The target is the YcgL domain-containing protein PMI1171 from Proteus mirabilis.

Target sequence: MKMICAIYRSTKRDQTYLYIEKKDDFSRIPEELLQSFGEPQFAMLLDLAQRQRLANADIEKVKQALTDQGFYLQVPPPVESMLNAYLDELKNSEKTE

Starting antibody Fv, with heavy (HC) and light (LC) chains each numbered sequentially: VH: QVQLQESGPGLVKPSETLSLTCTVSGFSLTRYNLHWVRQAPGKGLEWLGVITLLGYIEYNTPFTSRLTISVDTSKNQFSLKLSSVTAADTAVYYCARDDGGGIVHWGQGTLVTVSS VL: EIVLTQSPDFQSVTPKEKVTITCRASQSVRESLHWYQQKPDQSPKLLIKHISTLASGIPSRFSGSGSGTDFTLTINSLEAEDAATYYCQQSNDTGHTFGQGTKLEIK

The predicted pose of the binder on its target:
Amino acid sequence: MKMICAIYRSTKRDQTYLYIEKKDDFSRIPEELLQSFGEPQFAMLLDLAQRQRLANADIEKVKQALTDQGFYLQVPPPVESMLNAYLDELKNSEKTE
Amino acid sequence: QVQLQESGPGLVKPSETLSLTCTVSGFSLTRYNLHWVRQAPGKGLEWLGVITLLGYIEYNTPFTSRLTISVDTSKNQFSLKLSSVTAADTAVYYCARDDGGGIVHWGQGTLVTVSS
Amino acid sequence: EIVLTQSPDFQSVTPKEKVTITCRASQSVRESLHWYQQKPDQSPKLLIKHISTLASGIPSRFSGSGSGTDFTLTINSLEAEDAATYYCQQSNDTGHTFGQGTKLEIK
Repeated sequence: MKMICAIYRSTKRDQTYLYIEKKDDFSRIPEELLQSFGEPQFAMLLDLAQRQRLANADIEKVKQALTDQGFYLQVPPPVESMLNAYLDELKNSEKTE
Repeated sequence: QVQLQESGPGLVKPSETLSLTCTVSGFSLTRYNLHWVRQAPGKGLEWLGVITLLGYIEYNTPFTSRLTISVDTSKNQFSLKLSSVTAADTAVYYCARDDGGGIVHWGQGTLVTVSS
Repeated sequence: EIVLTQSPDFQSVTPKEKVTITCRASQSVRESLHWYQQKPDQSPKLLIKHISTLASGIPSRFSGSGSGTDFTLTINSLEAEDAATYYCQQSNDTGHTFGQGTKLEIK
């Protein structure tokens, strides 16, 4: 059994990908999301049924999002997450002072 | 702007490992699907494998035991190693970038001859 | 494994004639079928992507059609510079393969 999705790169945002159920069918994507995503650039088809994992996304979350809402938006790690890790590092350094 | 360039030895002895490097410029190699394709003299195109923008690698079935594709993002390079070569591996080797709608950008190709 | 079989292997044609090359897939490749032109000692050049969409800079005398397993490349009013070898290629999710090629020569 196949679960094929189409994957698009964002023209406005780096490391941002949109997974949709059917190539060139953006009807289930919120208009505001498409505006912020930019003109989608088709990158590849992927059969999710033949994969146990994805390198940069939770495959089960991707499958669920495609089923529930018809798309999955993959974004780079949030800057806040990276800032929090840096701040935690600083706090640990200051403990010994 | 977009460029791909193959490099490596032009002559490899039988039973040894063929090793090629593709150096890219004008794009980030992690944002595209990157292919190796070869062509034996007088023959057709043969797809060897791809490393996808999602970070996984697919090999053409006859090559799964002999072929390794790898990437070095810090050098803007991706590489091919083909072990246990014979005269049948004599070919022009191309690296190429897939933009999602077929392979638009090809390297110039490099001839590798397998001969003792 | 998906096998692509092209027809004919070779064709000698007169300029300004219509040329048809076929590609048959052993199983459906959906819309993921592309066509390439290769001249001697050159890298392949993408002509048509996704069955029927011309690649950038390709003359309108080239067109593609078909669906599923049966695909056609057409050259309307052949030009001398179209003498080359033509390949179909599938990029479906089970890997990528090329057809064996069709060589066109000018009479």

All structures and outcomes here are computed, and none has been checked by experiment.

HC Thr30 grazes target Tyr17, while HC Asp99 grazes target Arg9 and Phe42. What happens on swapping threonine 30 to isoleucine and aspartate 99 to leucine?

Result: The design ranks worse than the start, which remains the baseline. No reliable pose emerges, and the two swaps' effects cannot be separated.

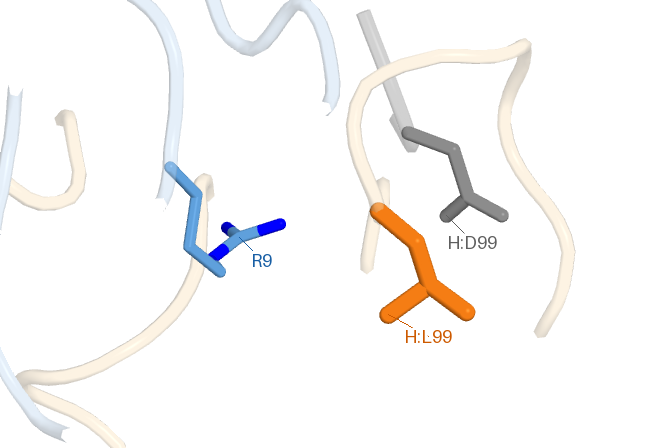
HC aspartate 99 to leucine near target Arg9, with the old side chain gray, the new one orange and the target blue. In every panel, a dashed line is a polar contact in that particular model; the description keeps to bonds found in a majority of the models.

HC Tyr32, in CDR-H1, rests against target Arg9. How does tyrosine 32 to arginine fare?

Result: The swap is predicted to destabilize the complex. The pose is uncertain, but repulsion between the two arginines is a plausible cause.

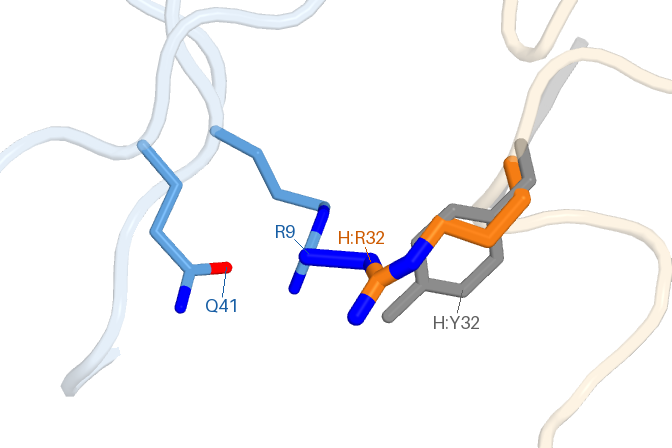
HC tyrosine 32 to arginine, with target Arg9 and Gln41.

What if HC aspartate 99, brushing target Arg9 and Phe42 from CDR-H3, alone changes to alanine?

Result: A predicted loss, without a dependable pose. Despite its slight contact, the aspartate may offer a useful negative charge near Arg9.

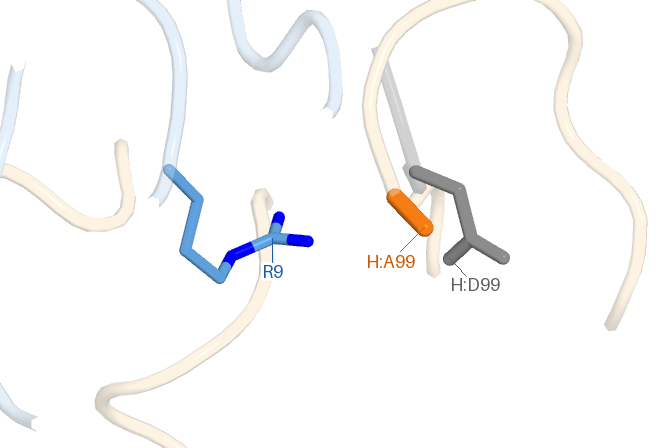
HC aspartate 99 to alanine, with target Arg9.

HC Leu54, in CDR-H2, lies against target Ile7 and Met44. What follows from leucine 54 to glycine?

Result: The design ranks far worse and cannot be placed confidently. Glycine probably leaves this hydrophobic patch uncovered and loosens the loop.

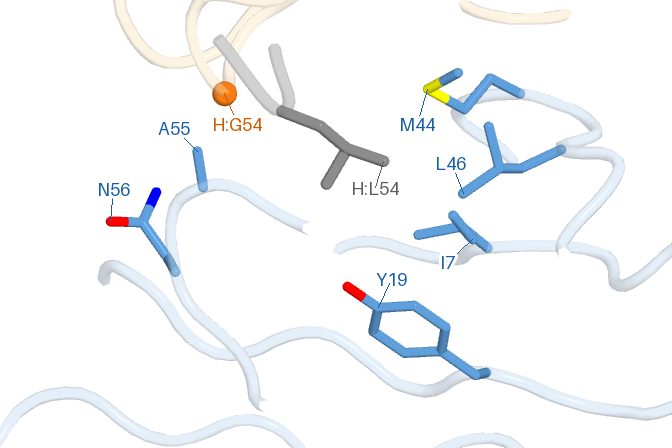
HC leucine 54 to glycine, overlaid on the baseline pose near target Ile7, Tyr19 and Met44.

In CDR-L3, LC Asn92 skims target Lys2, while LC Asp93 forms a salt bridge with it and sits against like-charged target Asp47. What about asparagine 92 to serine with aspartate 93 to isoleucine?

Result: Together they bring a predicted loss. Removing the salt bridge may contribute, but the pose is unreliable and neither swap is tested alone.

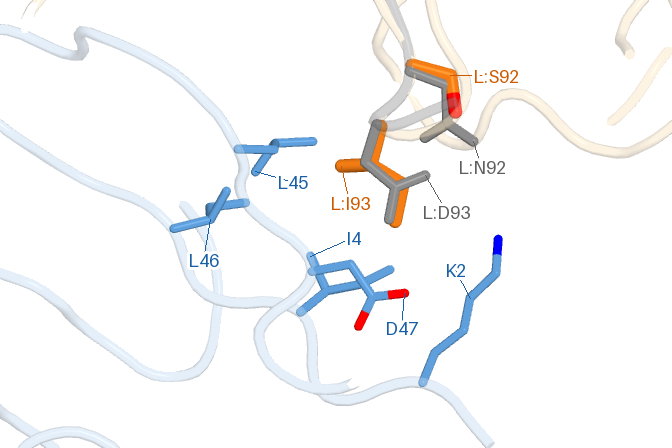
LC asparagine 92 to serine and aspartate 93 to isoleucine, overlaid on the baseline pose near target Lys2, Ile4 and Asp47.

LC Thr94 has no consistent contact with the target. Does threonine 94 to histidine matter?

Result: The ranking is about the same, so threonine stays. Histidine meets target Gln50, and HC Arg31 gains a hydrogen bond to target Ser10's backbone, without evident benefit.

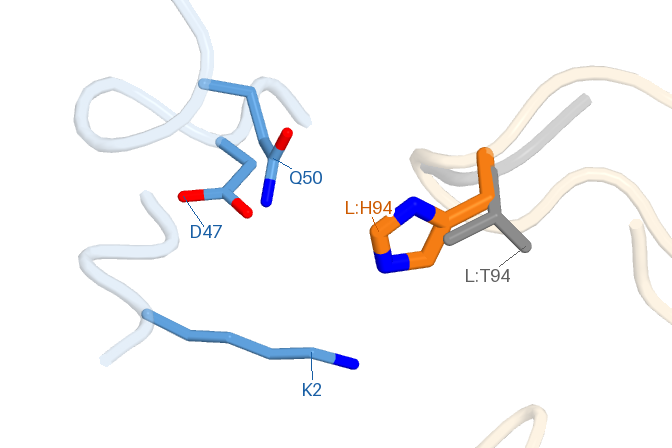
LC threonine 94 to histidine, with target Lys2, Asp47 and Gln50.

HC Leu53 nestles against target Tyr17 and Ala43. What does leucine 53 to valine do?

Result: It ranks worse, leaving the pose uncertain. Valine is also hydrophobic, but may be too short to reach both partners.

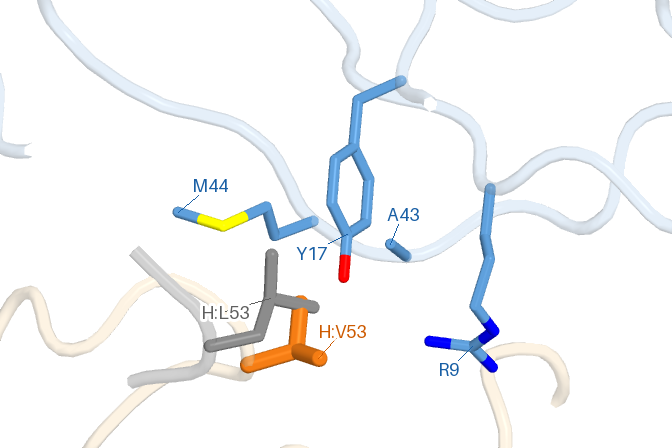
HC leucine 53 to valine, with target Tyr17, Ala43 and Met44.

HC Glu58, in CDR-H2, forms a salt bridge with target Arg51. How does glutamate 58 to aspartate compare?

Result: The swap is predicted to stabilize the complex and enters the baseline. The bridge persists, and LC Asp93 gains a hydrogen bond to target Asp47's backbone. The shorter acid may let the partners settle together more comfortably.

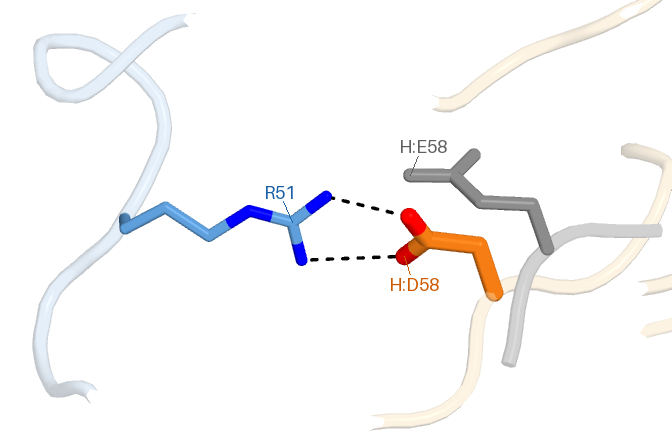
HC glutamate 58 to aspartate, with target Arg51.

LC Asn92 now lightly touches target Lys2 and Leu45. What comes of asparagine 92 to leucine?

Result: A large predicted gain makes this the baseline. Leucine packs against target Ile4, HC Leu53 reaches target Met44, and LC Gln27 hydrogen-bonds to target Lys2. A nonpolar side chain likely suits the surface around Ile4 better than an amide does.

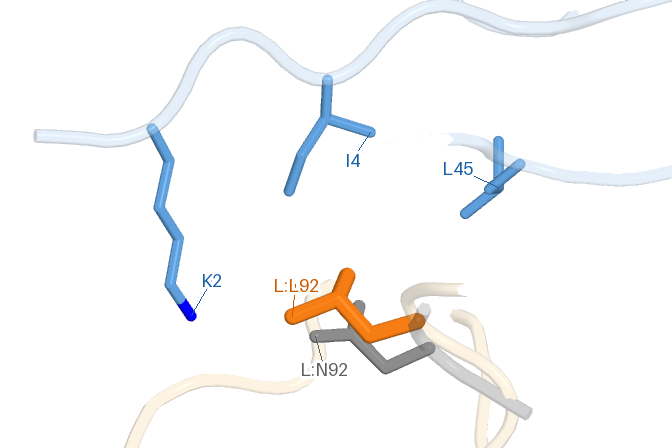
LC asparagine 92 to leucine, with target Lys2, Ile4 and Leu45.

HC Tyr32 still leans on target Arg9. What is the effect of tyrosine 32 to asparagine?

Result: Little predicted change, and the baseline stands. Asparagine makes no lasting contact, while HC Asp99's backbone gains a hydrogen bond to Arg9. The ring seems dispensable, suggesting that arginine's earlier cost comes from its own charge or shape.

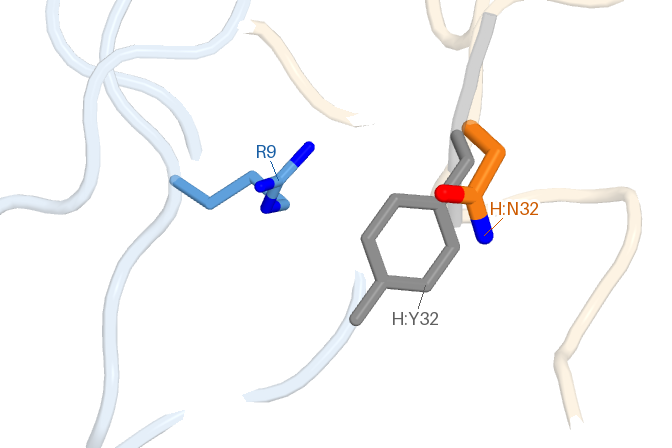
HC tyrosine 32 to asparagine, with target Arg9.

LC Gln27, in CDR-L1, hydrogen-bonds to target Lys2. Where does glutamine 27 to tyrosine rank?

Result: Roughly level with the baseline, which keeps glutamine. Tyrosine lies against Lys2, apparently trading the hydrogen bond for packing of similar worth.

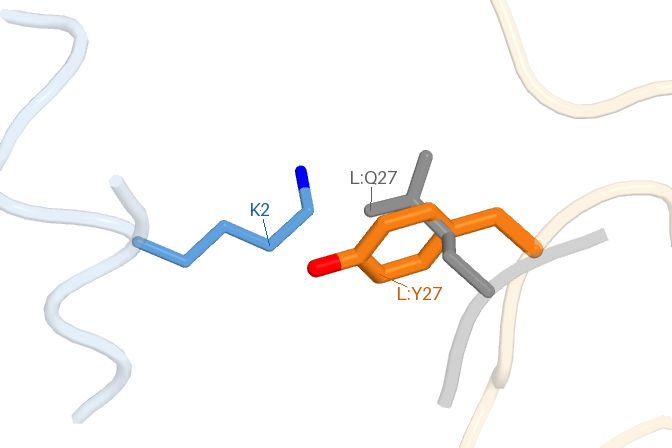
LC glutamine 27 to tyrosine, with target Lys2.

HC Arg31 forms a salt bridge with target Asp14 and hydrogen-bonds through its backbone to like-charged target Arg9. HC Tyr56 now only grazes target Arg53 and Ala55. What happens with arginine 31 to tyrosine plus tyrosine 56 to aspartate?

Result: The design ranks far better and becomes the baseline. Tyr31 packs against Arg9 and hydrogen-bonds to Asp14, probably relieving repulsion. Asp56 fits against target Leu54 and Ala55, hydrogen-bonding to the latter's backbone. HC Tyr32 loses its packing with Arg9, as does HC Leu54 with target Met44. Neither swap can be credited alone.

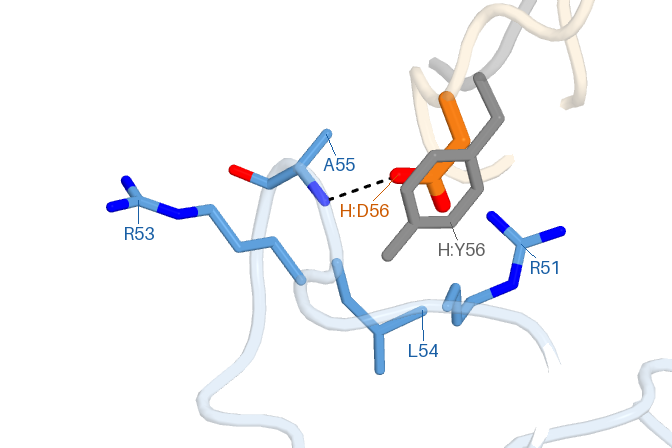
HC tyrosine 56 to aspartate, with target Arg51, Arg53, Leu54 and Ala55.

HC Leu54 now contacts target Ile7, Tyr17 and Tyr19, and its backbone hydrogen-bonds to target Asn56. LC Asp93 touches target Asp47 and hydrogen-bonds to its backbone. How do leucine 54 to proline and aspartate 93 to tyrosine fare together?

Result: A large predicted loss. Proline keeps Ile7 and Asn56 but loses both tyrosines, and Tyr93 touches Asp47 without the hydrogen bond. LC Leu92 gains target Leu45, but HC Leu53 loses target Met44 and LC Thr94 its hydrogen bond to target Arg51. Reduced CDR-H2 packing is a likely cause, though either swap could be responsible.

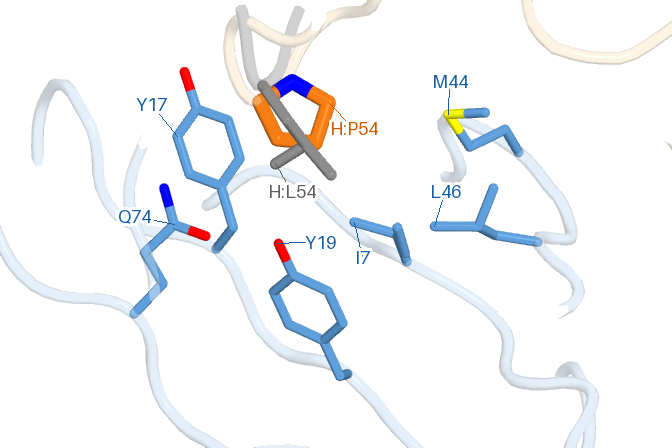
HC leucine 54 to proline, with target Ile7, Tyr17 and Tyr19.

HC Asp56 adjoins target Leu54 and hydrogen-bonds to target Ala55's backbone. What does aspartate 56 to lysine do?

Result: It is predicted to destabilize the complex greatly. Lysine finds no steady partner. The backbone hydrogen bonds from HC Leu53 and Leu54 to target Tyr17 and Asn56 disappear, along with HC Asp58's salt bridge. Target Arg51 and Arg53 probably repel the lysine, displacing the loop.

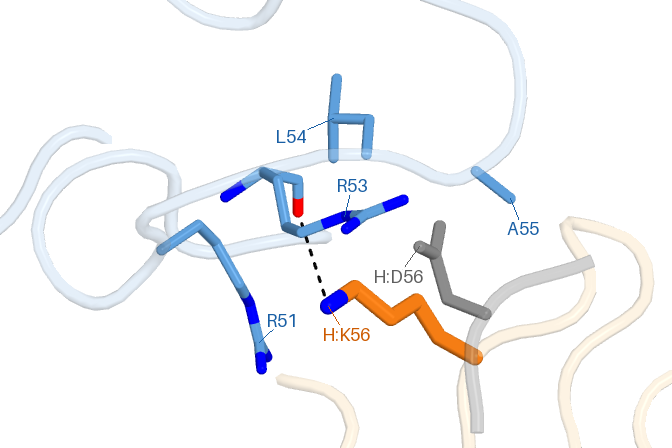
HC aspartate 56 to lysine, with target Arg51, Arg53, Leu54 and Ala55.

HC Asp58 pairs with target Arg51. What about aspartate 58 to lysine?

Result: This design ranks worse. Neighboring positive charges replace the salt bridge, which likely explains the decline.

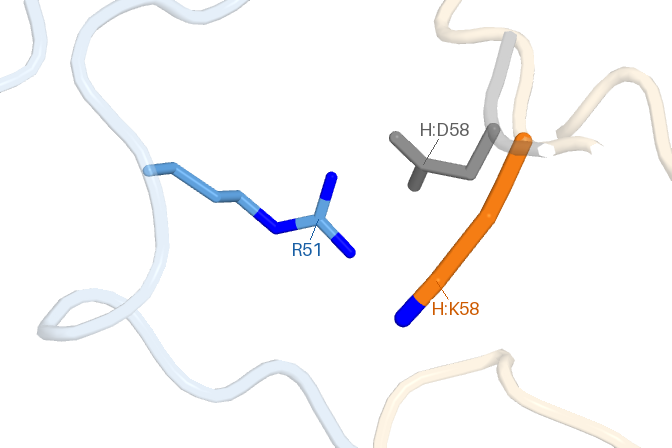
HC aspartate 58 to lysine, with target Arg51.

What if HC aspartate 56, against target Leu54 and Ala55, changes to glutamate?

Result: The prediction hardly moves, and aspartate stays. Glutamate keeps the Leu54 contact and the hydrogen bond to Ala55's backbone, although HC Asp58 loses its salt bridge. Charge seems to matter more here than length.

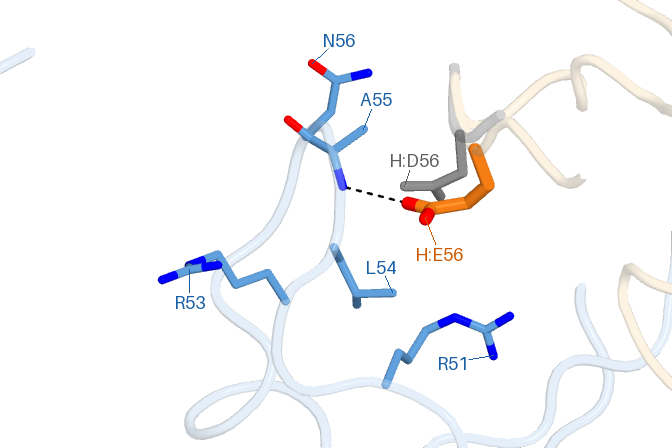
HC aspartate 56 to glutamate, with target Arg51, Leu54 and Ala55.

The best design overall carries HC Tyr31, Asp56 and Asp58 with LC Leu92. It ranks far better than the start, and its interface is predicted with confidence.

Its sequence: VH: QVQLQESGPGLVKPSETLSLTCTVSGFSLTYYNLHWVRQAPGKGLEWLGVITLLGDIDYNTPFTSRLTISVDTSKNQFSLKLSSVTAADTAVYYCARDDGGGIVHWGQGTLVTVSS VL: EIVLTQSPDFQSVTPKEKVTITCRASQSVRESLHWYQQKPDQSPKLLIKHISTLASGIPSRFSGSGSGTDFTLTINSLEAEDAATYYCQQSLDTGHTFGQGTKLEIK

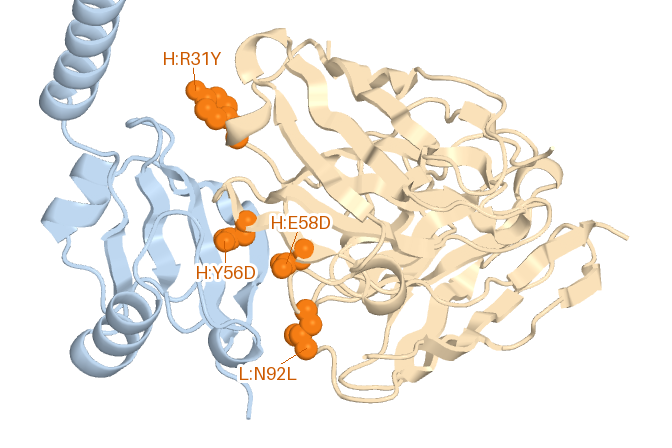
The final complex, with the target pale blue, the binder pale orange and side chains differing from the start as orange spheres.

Against this target, the predictions favor a CDR-H2 that combines hydrophobic packing with negative charge. Leucines at HC 53 and 54 cover target Ile7, Tyr17, Tyr19, Ala43 and Met44. Near target Arg51 and Arg53, either acid serves at HC 56, while aspartate is preferred at HC 58.

Around that core, they favor leucine at LC 92 against target Ile4 and keeping HC Asp99. Tyrosine at HC 31 and aspartate at LC 93 also look suitable, though only paired swaps support them. LC 27 and 94 each tolerate an aromatic replacement without gain. The changes to avoid are shrinking the CDR-H2 leucines and placing positive charge at HC 32, 56 or 58, beside the target's arginines.